The target was the Parvovirus coat protein VP1-like protein from Bacillales, possibly a single domain of it.

Target sequence: MQRRRRAGKGLCYPGYNWCGPGCSGPWGPTNQVDSCCKKHDDCYKRFGPTKQCDEMLLNCLQSQINPRTKMGRDARLFYNVMRLRYDLR

Starting nanobody, numbered sequentially along the chain like the target: QVQLQESGGGLVQAGGSLRLSCTTSGRTLIIFYVSWFRQAPGEEREFVGAIMRLPGNTDYADSVKGRFTISRDNAKNTFYLQMNSLKTEDTAVYYCAATDMFFGSSEPREDYWGQGTQVTVSS

The two are predicted to dock like this:
């Protein structure tokens, strides 16, 4: 359970149940990109915040990148965000 | 690391308006979730609202909905709290805060806080 007294409770990225800070359901994923985010959160729950979990997310998102659809443009954004964090770790 | 600095606080009459700024510096590209809090003397810190830097969606506490608006200028690494229709109960020190978390709720995260700016609403 997220602590409400920290820097905020988070928000889901619009249209997603699993992508976004503090965003973890309880509903099922809304699309294939949201499924990538859920798998990543599940990986973190099982193994902790490993680089391997992050690589899994990067690979999952990369396969969904598509400039012609909103979901595909979201995948590009989420990929770029995770890539930035991955390279800093 | 990320630093936040609030500005724009001051004295304002009830019914008036004030805009606060939260300027971020350091590794600002990793900051996607920024929130505003306030704290009156002897009170617990209270959530005011938050914004995701992209795409810019917001969330607000019920006590300020319709009166306060959060926005950002990504080129300036700055987030704003526009406060309209101010009431004396809005008097508080206002803080901006950020987290480097973007995905899910299970990860450790770093929280960054500004030093605060005083807002005083007189009747």
């Amino acid at each position: 359970m997220q602590r409400r007294r920290r820097a905020g409770k988070g928000l889901c990225y619009p249209g997603y149940n699993w992508c976004g800070p503090g965003c973890s359901g309880p509903w099922g994923p809304t699309n294939q990109v949201d499924s990538c985010c859920k798998k990543h959160d599940d990986c973190y729950k099982r193994f902790g915040p490993t680089k391997q979990c992050d690589e899994m997310l990067l690979n999952c998102l990369q396969s969904q990148i598509n400039p012609r659809t909103k979901m595909g443009r979201d995948a590009r954004l989420f990929y770029n965000v995770m890539r930035l964090r991955y390279d800093l770790r | 690391q990320v630093q936040l600095q609030e500005s724009g606080g001051g004295l304002v009459q009830a019914g008036g308006s004030l805009r606060l700024s939260c300027t971020t510096s350091g590794r600002t590209l990793i900051i996607f979730y920024v929130s505003w809090f306030r704290q009156a003397p002897g009170e617990e810190r209270e959530f005011v609202g938050a914004i995701m830097r992209l795409p810019g969606n917001t969330d607000y506490a019920d006590s300020v909905k319709g009166r306060f608006t959060i926005s950002r200028d990504n080129a300036k690494n700055t987030f704003y709290l526009q406060m309209n229709s101010l009431k004396t109960e809005d008097t508080a020190v206002y803080y901006c805060a950020a987290t480097d978390m973007f995905f899910g709720s299970s990860e450790p995260r770093e929280d960054y806080w500004g030093q605060g700016t005083q807002v005083t609403v007189s009747s």

Every structure and outcome here came from computation, and none from measurement.

Round 1, Y33L+D100T+S106R — predicted call: far worse. In the parent, Tyr33 of CDR1 lay against the target's Gly8, Gly10, Leu11 and Pro21 and hydrogen-bonded to the Gly10 backbone. In CDR3, the Asp100 backbone bonded to target Arg85, and Ser106 to target Asp41. The mutant could not be placed reliably, so there were no new contacts to show which mutation did the damage.

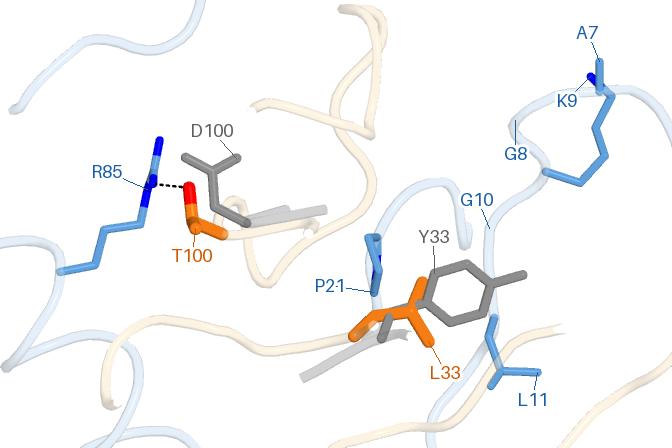
Y33L+D100T near target Gly10, Leu11, Pro21 and Arg85, with old side chains in gray, new ones in orange and target residues in blue. In every panel, a dashed line is a polar contact in that particular model; a bond that most other predictions lack is treated as absent in the text.

In round 2, the R27W+M52A+P108Y change seemed to hurt predicted binding badly. Binder Trp27 rested on target Leu88, which arginine had only grazed, and binder Tyr108 reached target Gly48 as well as Pro49. In CDR2, however, Ala52 gave up methionine's packing against the target's Leu11, Tyr13 and Pro21, and the binder shifted. Uncovering that hydrophobic patch may have outweighed the gains.

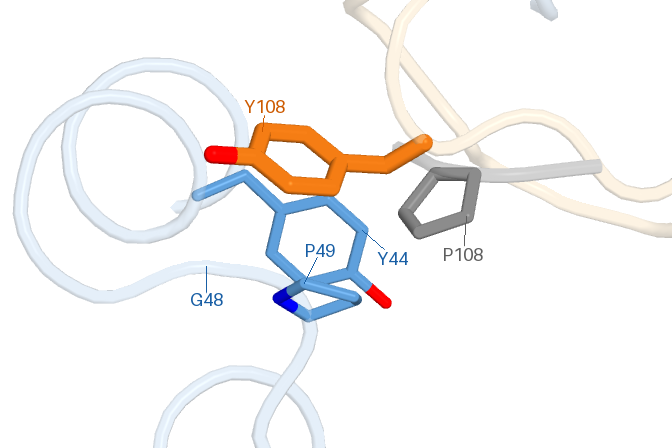
P108Y beside target Tyr44, Gly48 and Pro49.

Round 3 looked at Y33V+L54V+P55A. Predicted call: greatly reduced binding. Binder Val54 still met target Leu77, and binder Ala55 still met target Tyr13 and Pro14, but Val33 kept only Leu11 of the tyrosine's target partners. The binder moved, and its Ser35 and Phe37 left target Ala7. A short, branched side chain at 33 may have covered too little, although the shortening at 54 could also have mattered.

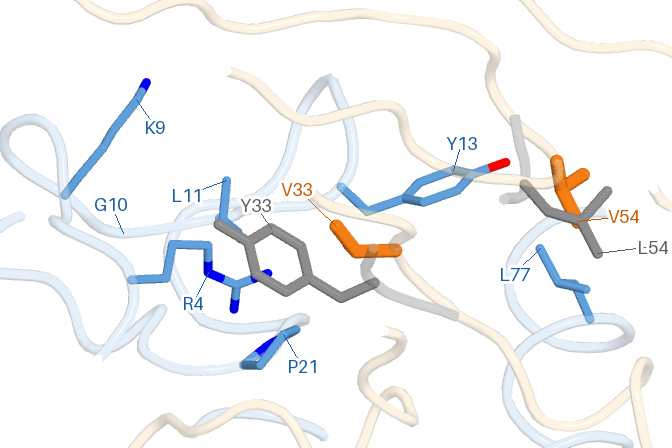
Y33V+L54V with target Gly10, Leu11, Tyr13, Pro21 and Leu77.

In round 4, the binder was altered by M52L+L54D+N57M. Its predicted grip was greatly loosened, and no dependable pose emerged. These CDR2 positions had all faced largely nonpolar target residues: Met52 faced Leu11, Tyr13 and Pro21, Leu54 faced Leu77, and Asn57 faced Pro14. Placing a charged aspartate against a leucine was a plausible cost, since a carboxylate gives up its water reluctantly.

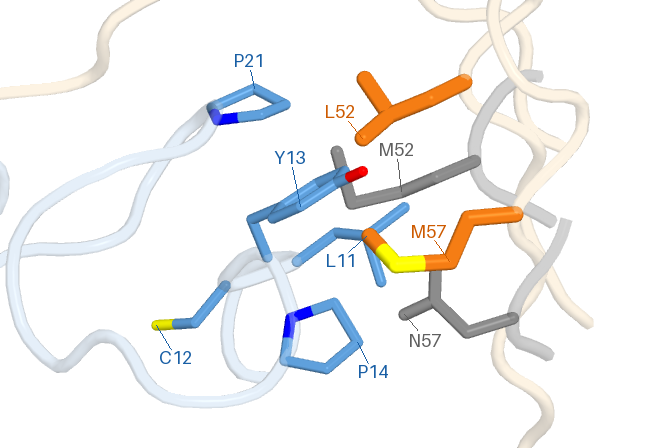
M52L+N57M with target Leu11, Cys12, Tyr13, Pro14 and Pro21.

When round 5 introduced Y33Q+F102L+D111Q, what we saw was much looser predicted binding. Binder Phe102 had sat against the target's helical Phe78 and Val81, with a backbone hydrogen bond to Gly20. In the shifted pose, leucine lay on target Arg85 instead. Binder Gln111 lost the aspartate's salt bridge to target Arg6 and its hold on Ala7, while binder Gln33 kept target Leu11 and bonded to the Lys9 backbone. Both lost aromatic packing and lost charge pairing could have contributed.

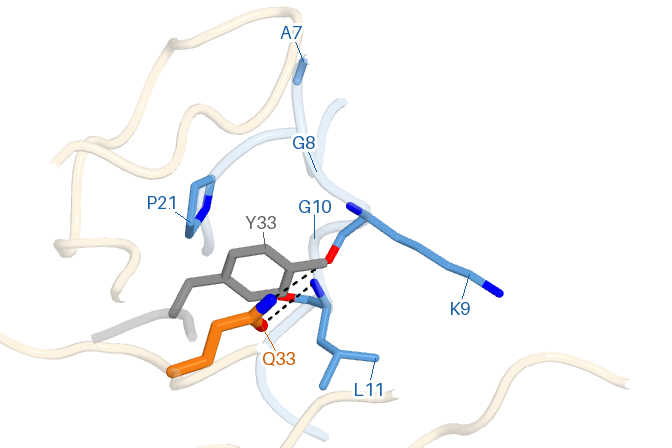
Y33Q beside the target's Ala7 to Leu11 stretch and Pro21.

Round 6, P55A — predicted call: about the same. Alanine touched target Tyr13 and Pro14 as proline had, suggesting that this CDR2 position did not need the ring. The binder shifted, giving up hydrogen bonds to the target's Ala7 and Gly10 while gaining contact with Cys12 and a salt bridge to Arg85. The exchanges may have roughly cancelled, and the starting design remained the parent.

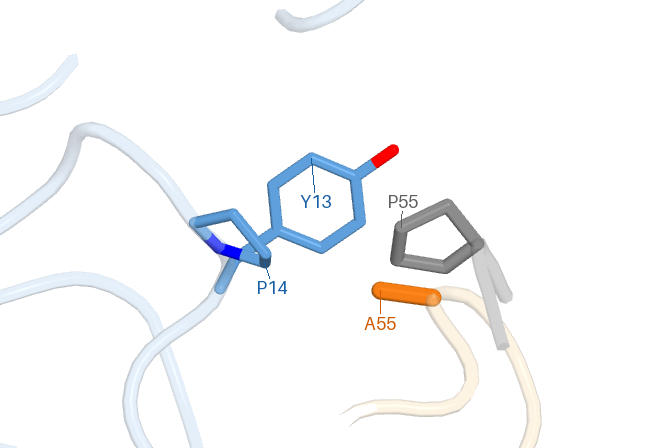
P55A beside target Tyr13 and Pro14.

In round 7, the D59V+M101S+S105L change seemed to hurt predicted binding. Binder Val59 stayed on target Leu11, but Ser101 only brushed target Pro21, where methionine had packed. Binder Leu105 formed a backbone hydrogen bond with target Gly22 and lost the serine's bond to Ser24. The pose also changed, drawing binder Tyr33 off target Gly8 and Gly10, so the cost may have been spread over several sites.

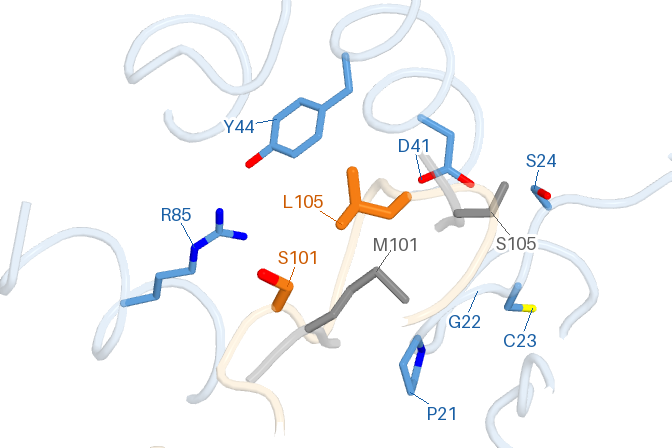
S105L+M101S with target Pro21, Gly22, Ser24 and Arg85.

Round 8 looked at Y33R+D100E+R109E. Predicted call: sharply reduced binding. Binder Arg109 had sat close to target Arg6, so reversing its charge might have relieved repulsion, but it had also packed against that residue and bonded to the target's Gly8 backbone. Binder Arg33 put a charge where tyrosine had covered target Leu11 and Pro21, and Glu100 lengthened the acid near target Arg85. With no trustworthy pose, the cause stayed unresolved.

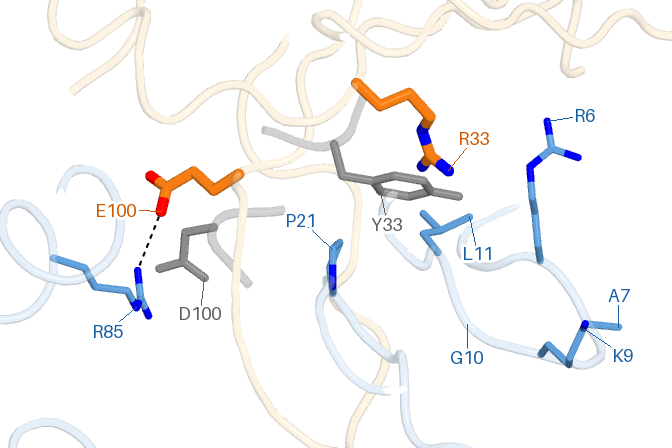
Y33R+D100E with target Arg6, Gly10, Leu11, Pro21 and Arg85.

In round 9, the binder was altered by N57L+A97W+M101K. Its modelled grip was much loosened, and its position on the target became uncertain. Binder Ala97 had fitted against target Ala7, where tryptophan may have been too bulky. Lys101 brought a charge to a site that had touched target Pro21, not far from Arg85, and Leu57 removed a polar group beside target Pro14. Any of these could have been responsible.

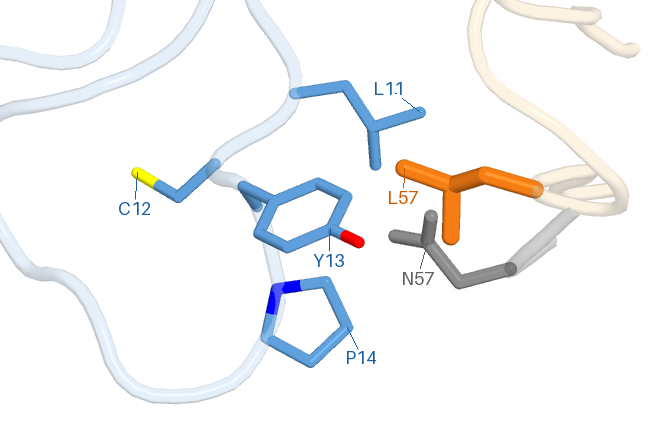
N57L beside target Leu11, Cys12, Tyr13 and Pro14.

With R109Y introduced in round 10, we saw looser predicted binding. The mutation removed the like-charge pairing between CDR3 and target Arg6, along with the packing there and the bond to Gly8. Tyrosine instead lay against the target's Arg85 and Arg89, its backbone bonding to Arg4. Elsewhere, binder Leu54 left target Leu77 and binder Ala97 left target Ala7. Easing the repulsion apparently did not repay these losses.

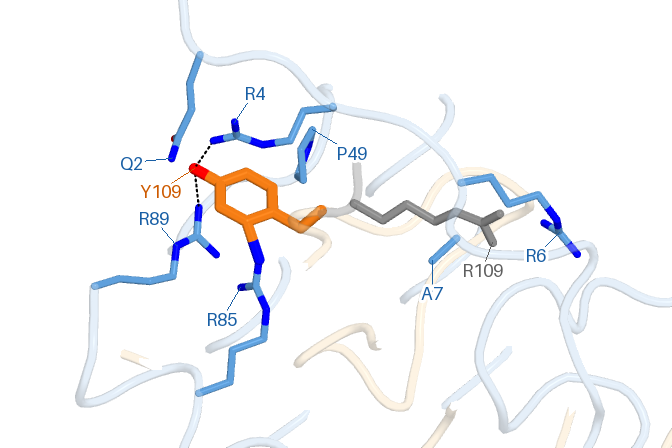
R109Y among target Arg4, Arg6, Arg85 and Arg89.

Round 11, Y33M+P55A+S105F — predicted call: better. In CDR3, Phe105 traded the serine's contacts with target Gly22 and Ser24 for packing against Tyr44 and Pro49, whose rings suit an aromatic partner. Binder Met33 lost the tyrosine's hydrogen bond but still covered target Leu11 and Pro21. The binder resettled, with Ser35 and Phe37 leaving target Ala7, and Met52 and Asn57 engaging target Cys12. Since P55A alone had been neutral, the gain probably came from the other mutations or the combination. This design became the parent.

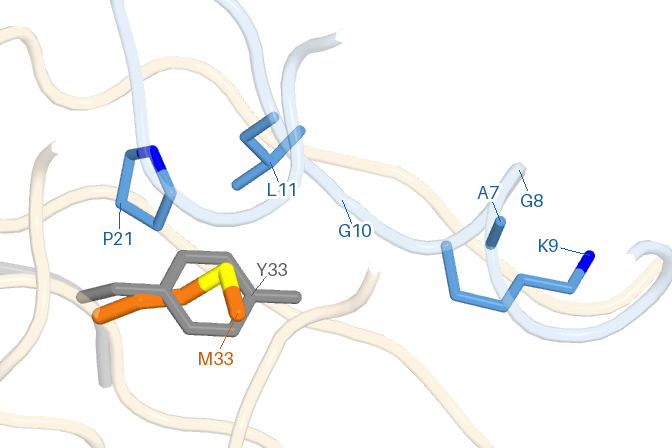
Y33M with target Gly8, Gly10, Leu11 and Pro21.

In round 12, the L54I+M101Y+E110Y change seemed to help predicted binding. The parent's Leu54 had only skimmed target Tyr13 and Val81, whereas isoleucine settled against Tyr13 and Leu77. Binder Tyr101 kept methionine's packing on target Arg85 and added a hydrogen bond to it. Binder Tyr110 made just glancing contact with target Gly8 and Lys9, where glutamate had held nothing steadily. Positions 54 and 101 thus looked the likelier contributors, though neither was isolated. All three mutations were carried forward.

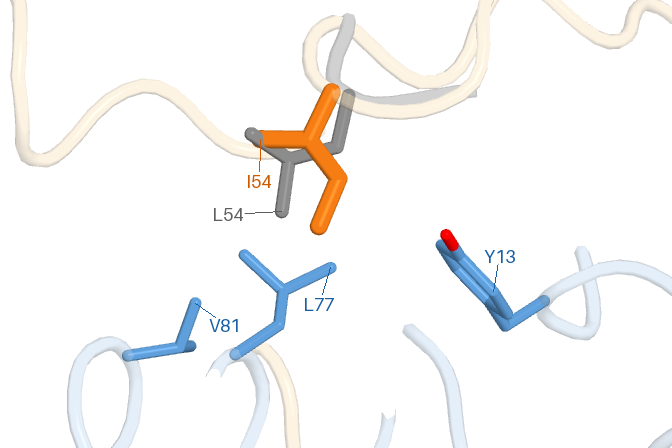
L54I with target Tyr13, Leu77 and Val81.

Round 13 looked at D100Q+F103Y+G104V. Predicted call: greatly reduced binding. Binder Phe103 had filled a hydrophobic pocket lined by the target's Cys19, Cys37, Leu57, Phe78, Val81 and Met82, and tyrosine ended up outside it as the pose changed. Binder Val104 lost the glycine's backbone bond to target Asp41, and Gln100 let go of target Arg85. The pocket may have rejected a hydroxyl, or valine may have blocked a loop shape that glycine allowed.

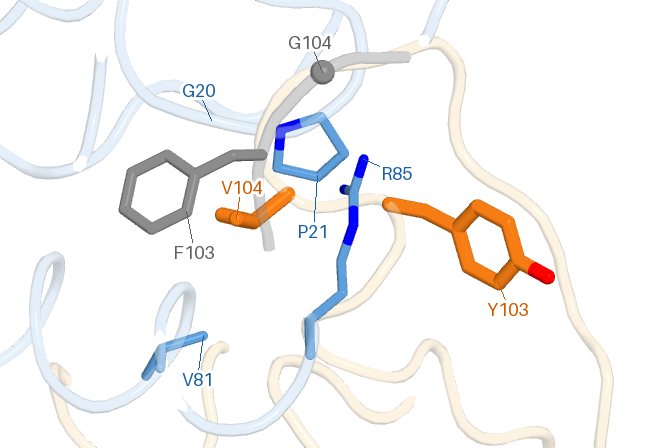
F103Y+G104V near target Gly20, Pro21, Val81 and Arg85, with the old binder laid onto the new pose.

In round 14, the binder was altered by T58N+D59N+F103G. Its predicted grip was severely loosened. Glycine at 103 had no side chain to fill the pocket, and the neighbouring Phe102 came off target Gly20, Pro21 and Val81. In CDR2, Asn59 exchanged a salt bridge with target Lys9 for contact with Leu11, while position 58 remained marginal. The vacated pocket was the likeliest cause, though not the only candidate.

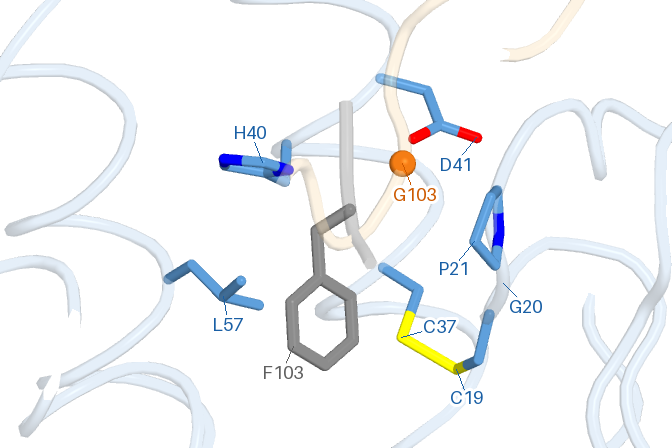
F103G with target Cys19, Gly20, Cys37, Asp41 and Leu57.

When round 15 introduced F102Q, we saw far looser predicted binding. The parent's phenylalanine had bridged the target's loop residues Tyr13, Gly20 and Pro21 and its helical Phe78 and Val81. Glutamine retained only Pro21, and binder Phe103 and Phe105 lost target Val81 and Pro49, respectively. This single mutation suggested that a polar amide could not replace the ring, which probably also steadied the surrounding CDR3.

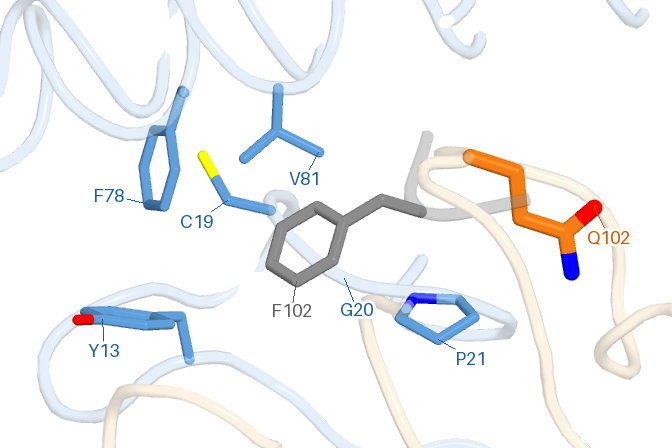
F102Q with target Tyr13, Gly20, Pro21, Phe78 and Val81.

Round 16, I54V — predicted call: far worse. Valine, one carbon smaller, kept target Leu77 but no longer reached Tyr13, and binder Pro108 slipped off target Gly8. The site may have needed isoleucine's extra hydrophobic volume, but such modest contact changes did not fully explain so large a drop.

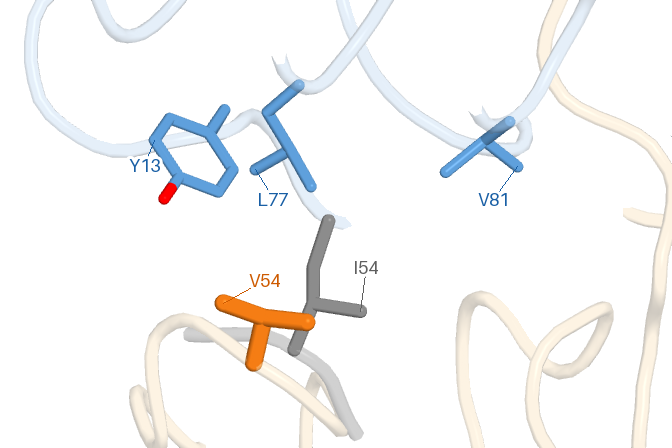
I54V with target Tyr13, Leu77 and Val81.

In round 17, the D100T change seemed to help predicted binding. Binder Asp100 had held target Arg85 through a salt bridge and a backbone hydrogen bond, and threonine scarcely reached it. Meanwhile, Ile30 in CDR1 gained packing against target Leu84 and Arg85. Salt bridges often yield little once the cost of shedding water is paid, so the new packing may have been worth more. The mutation, previously seen only within round 1's unfavorable combination, was kept.

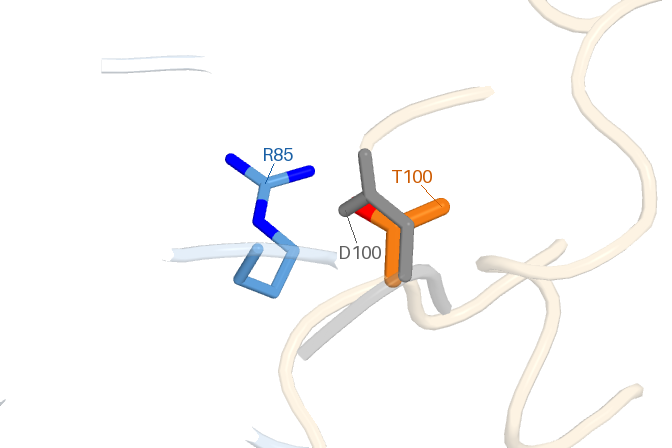
D100T beside target Arg85.

The best design carried Y33M+L54I+P55A+D100T+M101Y+S105F+E110Y. It was predicted to bind far better than the start, with a confidently modelled interface.

Final sequence: QVQLQESGGGLVQAGGSLRLSCTTSGRTLIIFMVSWFRQAPGEEREFVGAIMRIAGNTDYADSVKGRFTISRDNAKNTFYLQMNSLKTEDTAVYYCAATTYFFGFSEPRYDYWGQGTQVTVSS

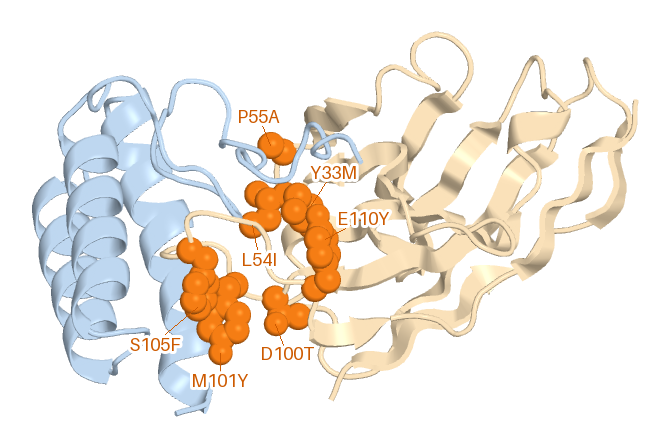
The whole final complex, with the target in pale blue, the binder in pale orange and side chains that differ from the start as orange spheres.

The predictions favored an interface built around aromatic residues in CDR3. Binder Phe103 filled the pocket around target Leu57, Phe78 and Met82, while binder Phe102 spanned target Tyr13, Pro21 and Val81. Next to them, Gly104 offered its backbone to target Asp41. Binder Phe105 on target Tyr44 and Pro49, and binder Tyr101 on target Arg85, extended this surface, though each was supported only as part of a combination.

Around that core, the favored designs had hydrophobic side chains with enough reach: binder Met33 and Met52 over target Leu11, binder Ile54 at target Leu77, and binder Ile30 and Phe32 along target Leu84 and Arg85. Binder Asn57 supplied a hydrogen bond to the target's Cys12 backbone, position 55 accepted proline or alanine, and position 100 did better with threonine than aspartate in the improved parent.

The clearest things to avoid in the binder were glutamine at 102, valine at 54 and, in the starting design, tyrosine at 109. Combined mutations also argued against disturbing 103 and 104, trimming 52, or placing charge at 33 or 54. Although the target presented many arginines, the predictions rewarded well-fitted nonpolar packing more consistently than charge matching.